The starting design was a 71-residue minibinder that sat against its target, ribosome-binding factor A from the Patescibacteria group, mainly through a short strand and a long helix.

Target sequence: MSKQRHTILTQHLQELAATFVNTQSNKTSLITITNTELAHSLDKIIFYVSVFPETAEGPAIGFLMRKRGECKKYLREKSNINHIPHVEFMIDEGEKSRRRVDELLSE

Starting binder: QPGFYVISSSDFRKLEKYKGASRETLMRAILAFVAKNVNASPEELIKMAKHVLKIFEEYLAKKAAEAKKNQ

Folding the sequences together gives this model.
């Protein structure tokens, strides 16, 4: 798969994952998918997320992890791709660290 | 159980039209966007908007870096 096609596929799956989670009601917290890594083997995709407020981080990652299988099914249904990677969700620790530094500098 | 709004690539693409505007104008646009989609107090919405602004700036920087690399 070309670099350009890999990038397009990664972005497409990221958009579909966001749409899948957005079918939930009563939204009180914010999730941003800040980076997405699709393995070149196409066997795994990792969605890195930032959560606000930070107190919602635990509940958010717990929710996302429980929904991994449903997310994969949704990606299969909406993407028309035969081989959908296994879905993982992880906290973007880089963004979290940068935010922490910004907060300390603003004191 | 708290619900979550997930910012999509299409949300960021809509915000790109403000990248040439003043930071105040961009912040107002982001605040309006967050307030439309998230049920939270005004104080929390402002904090969320500040959070989104930082991430959006990083998104723009990443996109600009990718454009240079692909030239």

The binder's strand paired backbone to backbone with the target's S29 and I31, setting the binder's F4 and V6 against largely nonpolar patches. Its third helix ran past the target's F52 and T32 and on to the charged E95, R98, R99 and D102. All structures and binding effects here came from evaluating computer-generated interfaces, and none was measured. Each round altered the template, meaning the best design so far. Changed residues always belong to the binder, and the residues they contact to the target.

Round 1 changed E to S at position 58, where the glutamate had packed against the target's R98 and formed a salt bridge with it. Predicted binding was essentially unchanged, and the template stayed. Serine made no lasting contact, which suggested that the bridge contributed little, as is common for ion pairs exposed to water.

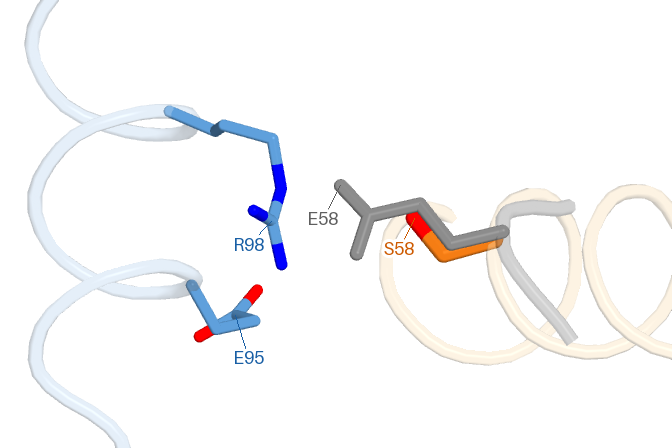
E to S at position 58 near the target's E95 and R98, with the old side chain in gray, the new one in orange and target residues in blue. These views use one predicted model apiece and draw its polar contacts as dashes; the description keeps to bonds found in a majority of the models.

Round 2 combined F to L at position 4, V to R at 6 and N to Q at 37. F4 had rested on the target's S29, I31, P59, A60 and F63, V6 had lain against A18, V21, N22, I31 and I33, and N37 had only grazed K27. Predicted affinity decreased sharply, and the changes were dropped. No reliable pose emerged. A charge in valine's nonpolar site was a plausible cause, as was the loss of the ring at 4.

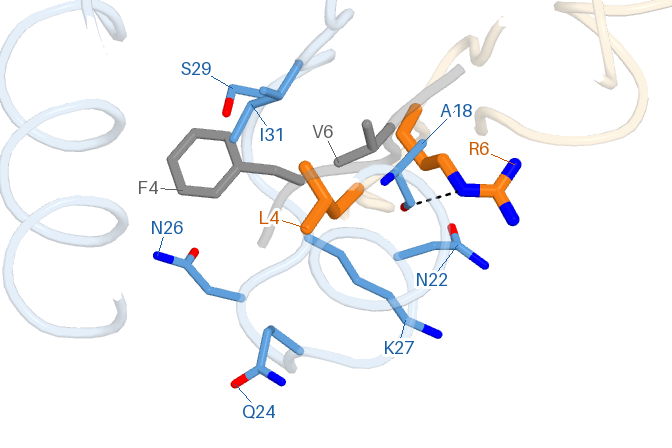
F to L at position 4 and V to R at 6, with target residues including A18, N22 and I31.

Round 3 tried F to V at position 4, S to T at 9 and E to D at 58. Besides the packing of F4 and the salt bridge of E58, this involved S9, which had a backbone-mediated hydrogen bond with the target's E15. The set was computed to be highly unfavorable and was discarded. The binder could not be placed with confidence. Since position 58 had already accepted serine, suspicion fell more on valine being too small for the site at 4.

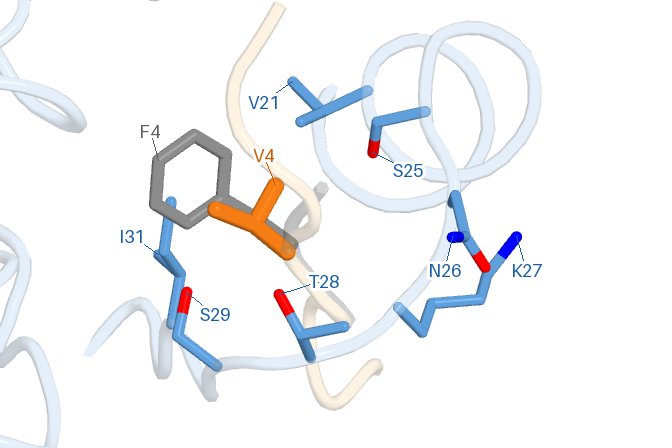
F to V at position 4, with target residues including V21, S29 and I31.

Round 4 changed I to M at position 55, which had packed on the target's T32, T34 and E95. The modelled interaction got stronger, and this design became the template. Methionine kept T32 and E95 but let go of T34. The contacts alone did not explain the gain, though a flexible, unbranched side chain may have fitted more comfortably.

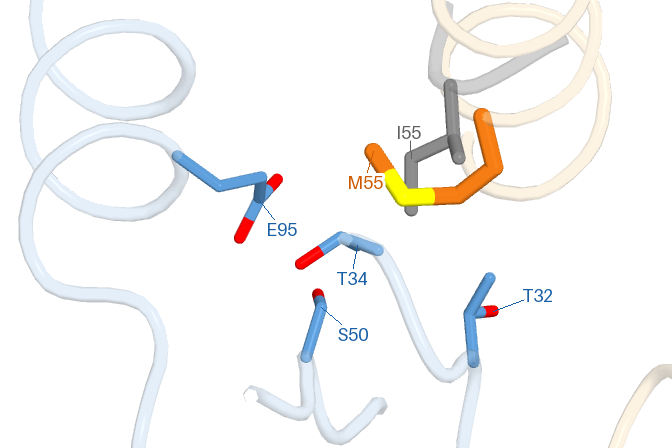
I to M at position 55, among the target's T32, T34, S50 and E95.

Round 5 brought G to R at position 3, Y to G at 5 and K to R at 54. The backbone of G3 had bonded to the target's T28 and S29, the ring of Y5 had covered N22, K27 and L30, and K54 had paired with D102. The combination was predicted to be severely damaging and was not kept. R3 added packing on N26, and R54 bridged to both E95 and D102 while nearing the like-charged R98. G5 retained the backbone bonds but lost all side-chain packing. That loss, with glycine's poor strand propensity, may have outweighed the additions.

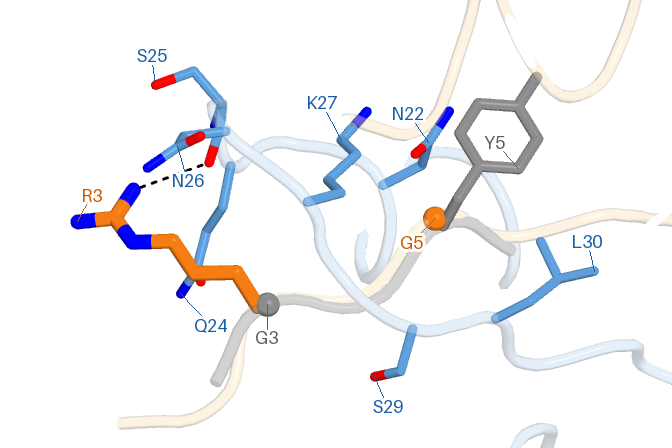
G to R at position 3 and Y to G at 5, with target residues including N26, K27 and L30.

In round 6 the changes were Y to F at position 5, E to K at 44 and M to L at 55. Y5 had lain on the target's N22, K27 and L30, E44 had brushed F52 and P53, and M55 had touched T32 and E95. Predicted binding was reduced, so the template stood. F5 reproduced the tyrosine's contacts, K44 hardly reached F52, and L55 added T34. Elsewhere, the binder's V38 and M48 came off the target's L30. Giving up methionine may have mattered, but no single cause could be assigned.

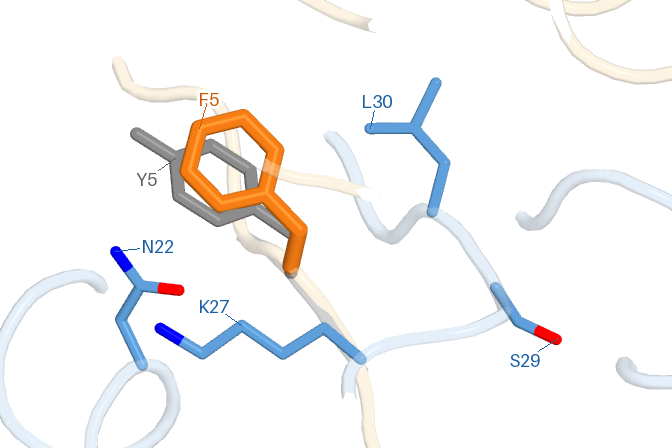
Y to F at position 5, beside the target's N22, K27, S29 and L30.

Round 7 changed F to Y at position 4, Y to L at 5 and S to D at 9. F4 had packed on the target's I31, P59, A60 and F63, Y5 on N22, K27 and L30, and S9 had bonded to E15. Predicted affinity increased, and all three changes entered the template. Y4 filled much the same site, touching S29 in place of P59. L5 held K27 and L30, while D9 made only glancing contacts. The binder's I7 gained packing on T32 and backbone bonding with I33, so the benefit may have come from a longer strand pairing, though no one change could be credited.

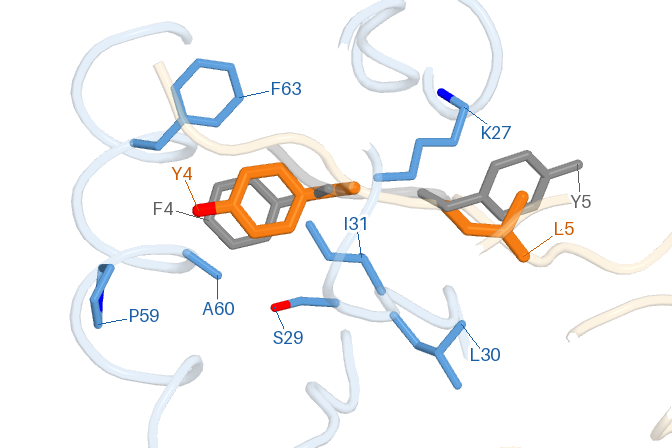
F to Y at position 4 and Y to L at 5, with target residues including L30, I31, A60 and F63.

Round 8 introduced L to M at position 5, I to E at 7 and N to V at 70. L5 and I7 had paired with the target's strand while packing on K27, L30 and T32, and N70 had hydrogen-bonded to K3. The modelled interaction became much weaker, and the template was retained. The binder's strand had slipped: M5 occupied the A18, V21, I31 and I33 patch, E7 lay close to the like-charged E15, and the pairing at position 3 was gone. V70 made no steady contact. Losing the strand's register probably accounted for much of the drop.

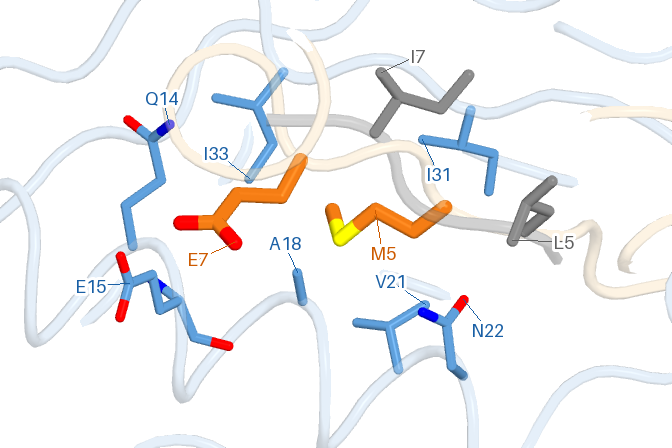
L to M at position 5 and I to E at 7, with the old binder laid onto the new pose near the target's E15, A18, V21 and I33.

Round 9 tested G to Y at position 3, M to T at 48 and H to F at 51. G3 had made backbone bonds to the target's T28 and S29, M48 had packed on L30 and F52, and H51 on F52. These changes were computed to be strongly unfavorable and were set aside. With no trustworthy pose the cause stayed open, although a bulky ring replacing glycine could have crowded the target's loop.

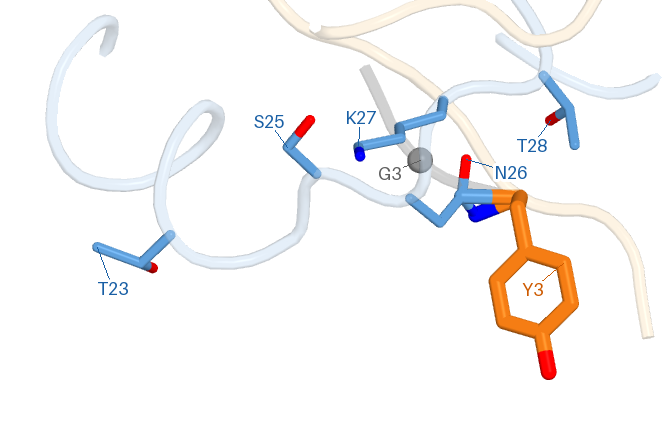
G to Y at position 3, near the target's T23, S25, N26, K27 and T28.

Round 10 changed only Y to E at position 4, whose ring had sat on the target's S29, I31, A60 and F63. Predicted binding fell steeply, and tyrosine stayed. This one change was enough to leave no dependable pose, most likely because a carboxylate could neither replace the ring's packing nor find a partner on such a nonpolar surface.

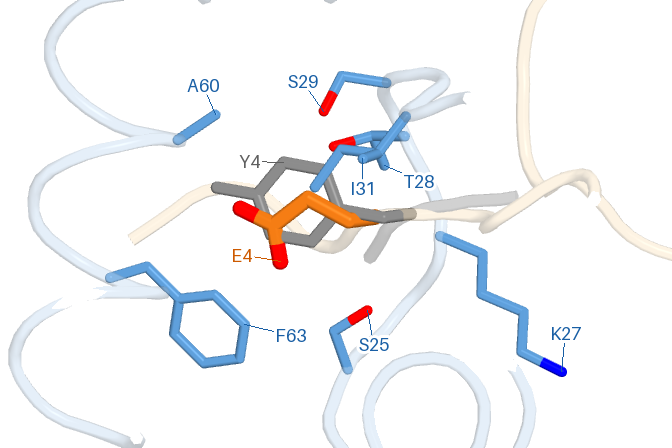
Y to E at position 4, with target residues including I31, A60 and F63.

Round 11 made Y to F at position 4, N to H at 39 and M to W at 48. Y4 had occupied its aromatic site, N39 had bonded to the target's N26 and the backbone of K27, and M48 had touched L30 and F52. Predicted affinity decreased greatly, and none was adopted. F4 still packed on I31, A60 and F63, but H39 lost its hold, W48 spread onto T28 and S29, and the binder's I7 lost T32 and I33. Phenylalanine had served in earlier templates, so the other two changes were likelier causes.

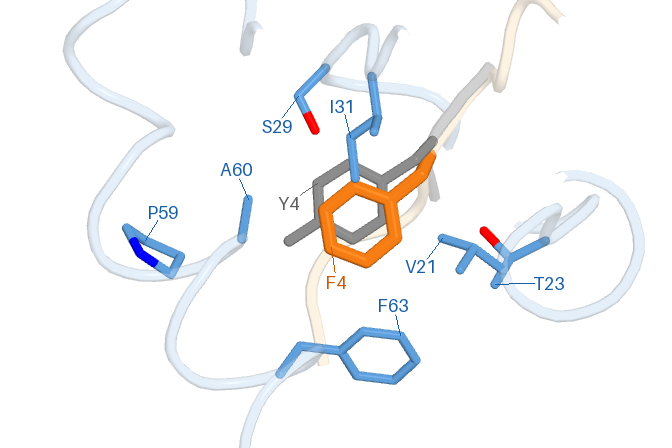
Y to F at position 4, with target residues including T23, I31, A60 and F63.

Round 12 combined I to Q at position 7, E to D at 44 and M to L at 55. I7 had packed on the target's T32 and paired with I31 and I33, E44 had no stable partner, and M55 had touched T32 and E95. The set was predicted to be very damaging, leaving the template in place. Q7 kept the pairing and added a hydrogen bond to T32, L55 matched methionine's contacts, and D44 stayed free. The binder's M48 lost L30 and its K62 lost T34, but these shifts hardly explained so large a drop.

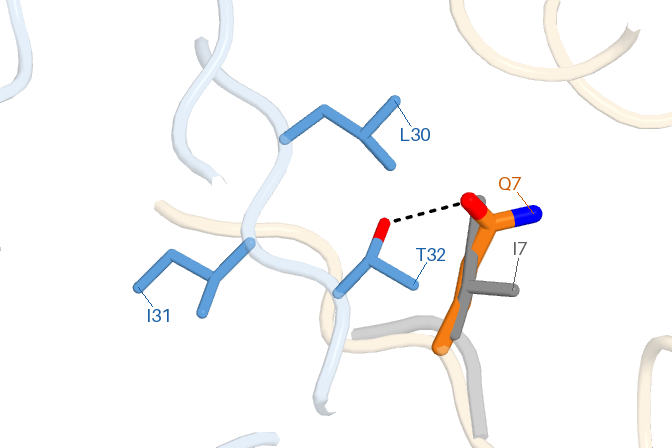
I to Q at position 7, against the target's L30, I31 and T32.

Round 13 changed L to I at position 5, N to D at 37 and E to I at 58. L5 had packed on the target's K27 and L30, N37 had skimmed K27, and E58 had bridged to R98. The modelled interaction got far weaker, and the changes were abandoned. No credible pose remained to show why. Round 1 argued against the lost salt bridge alone being responsible.

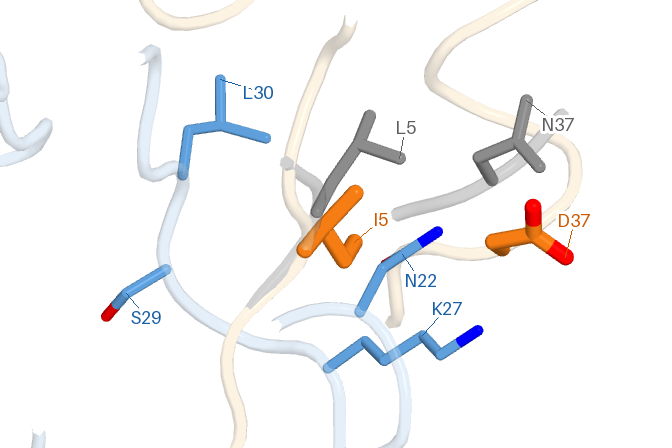
L to I at position 5 and N to D at 37, near the target's N22, K27, S29 and L30.

Round 14 tried N to D at position 39, M to Q at 48 and K to R at 62. N39 had bonded to the target's N26 and K27, M48 had lain on L30 and F52, and K62 had bonded to the backbone of T34. Predicted binding improved, and this became the template. D39 kept the backbone bond to K27 but lost N26. Q48 preserved methionine's packing and added a hydrogen bond to the backbone of T28, while R62 both bonded to and packed on T34. Having packing and hydrogen bonding in the same side chain plausibly helped, though the changes were not tested separately.

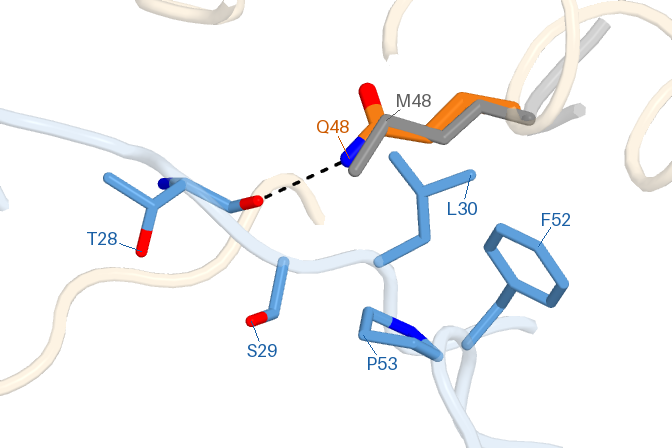
M to Q at position 48, with target residues including T28, L30 and F52.

Round 15 changed K to R at position 47, which had leaned on the target's F52. The change was predicted to be tolerated without clear benefit, so lysine remained. Arginine packed on the same ring, suggesting that either long, basic side chain could cover it.

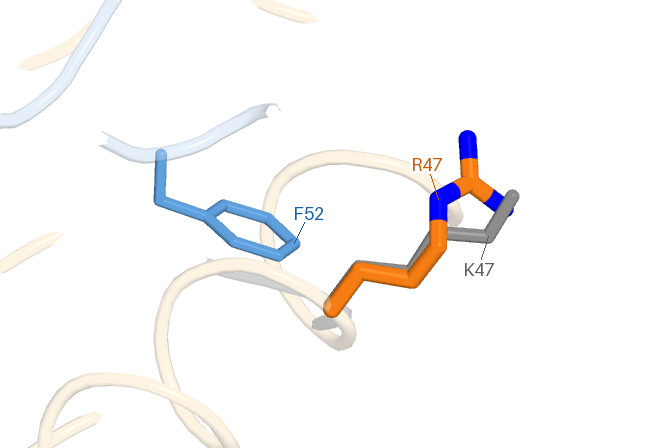
K to R at position 47, next to the target's F52.

Round 16 changed E to M at position 44, which had been in marginal contact with the target's F52 and P53. Predicted affinity held about level, and the template stayed. Methionine only brushed F52, so the position was probably too peripheral for added hydrophobicity to count.

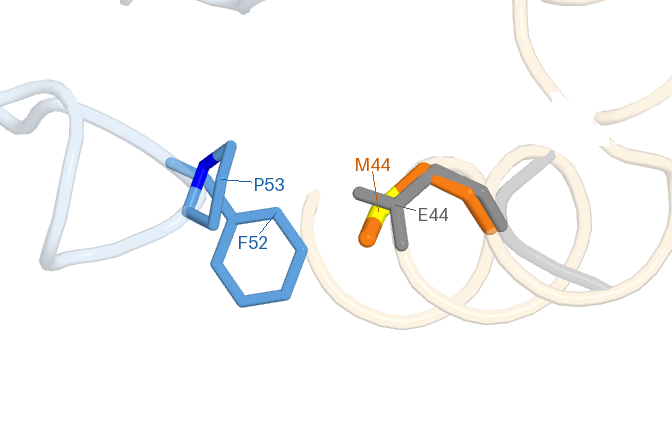
E to M at position 44, near the target's F52 and P53.

Round 17 changed N to S at position 37, in the binder's second helix, where asparagine had lightly touched the target's K27. The modelled interaction weakened, and asparagine was kept. Serine made the same faint contact, so the interface offered no explanation, and an effect on the binder's own structure was possible.

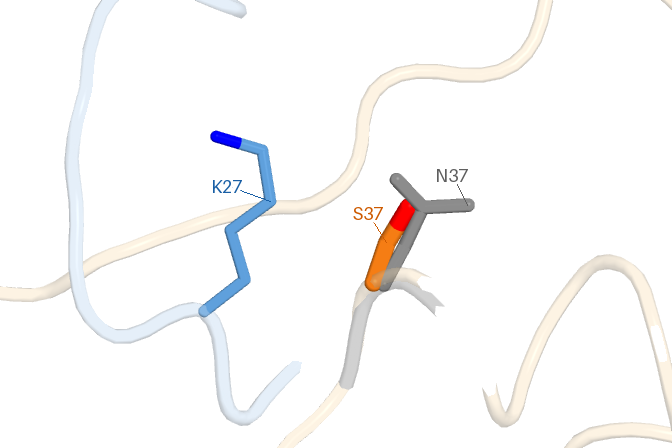
N to S at position 37, beside the target's K27.

The best design overall was the template from round 14. It carried Y4, L5, D9, D39, Q48, M55 and R62, and its predicted binding was far stronger than at the start, with a confidently modelled interface.

Final binder: QPGYLVISDSDFRKLEKYKGASRETLMRAILAFVAKNVDASPEELIKQAKHVLKMFEEYLARKAAEAKKNQ

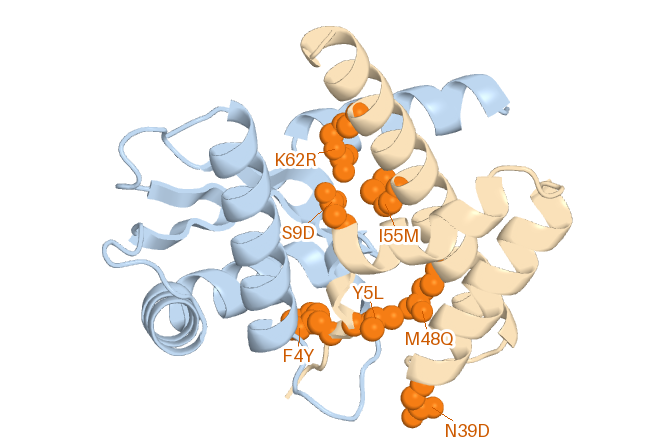
The whole final complex, with the target in pale blue, the binder in pale orange and side chains that differ from the start as orange spheres.

For this target, the predictions favored a binder whose positions 3 to 7 paired in register with the target's T28 to I33. The clearest preference was at position 4, for an aromatic ring, Y or F, on the target's I31, A60 and F63. Around it, the best design had glycine at 3, leucine at 5 against the target's K27 and L30, valine at 6 against A18, V21 and I33, and isoleucine at 7 on T32.

Along the binder's third helix, the predictions favored methionine over isoleucine at 55. Glutamine at 48 and arginine at 62, both able to pack and to bond to the target's backbone, were favored as part of a set with aspartate at 39. Positions 44, 47 and 58 each tolerated a substitution.

The predictions argued against glutamate at 4 and serine at 37. On the weaker evidence of combined changes, they also discouraged smaller aliphatic residues at 4, bulk at 3, glycine at 5, charged or polar side chains at 6 and 7, and leucine at 55.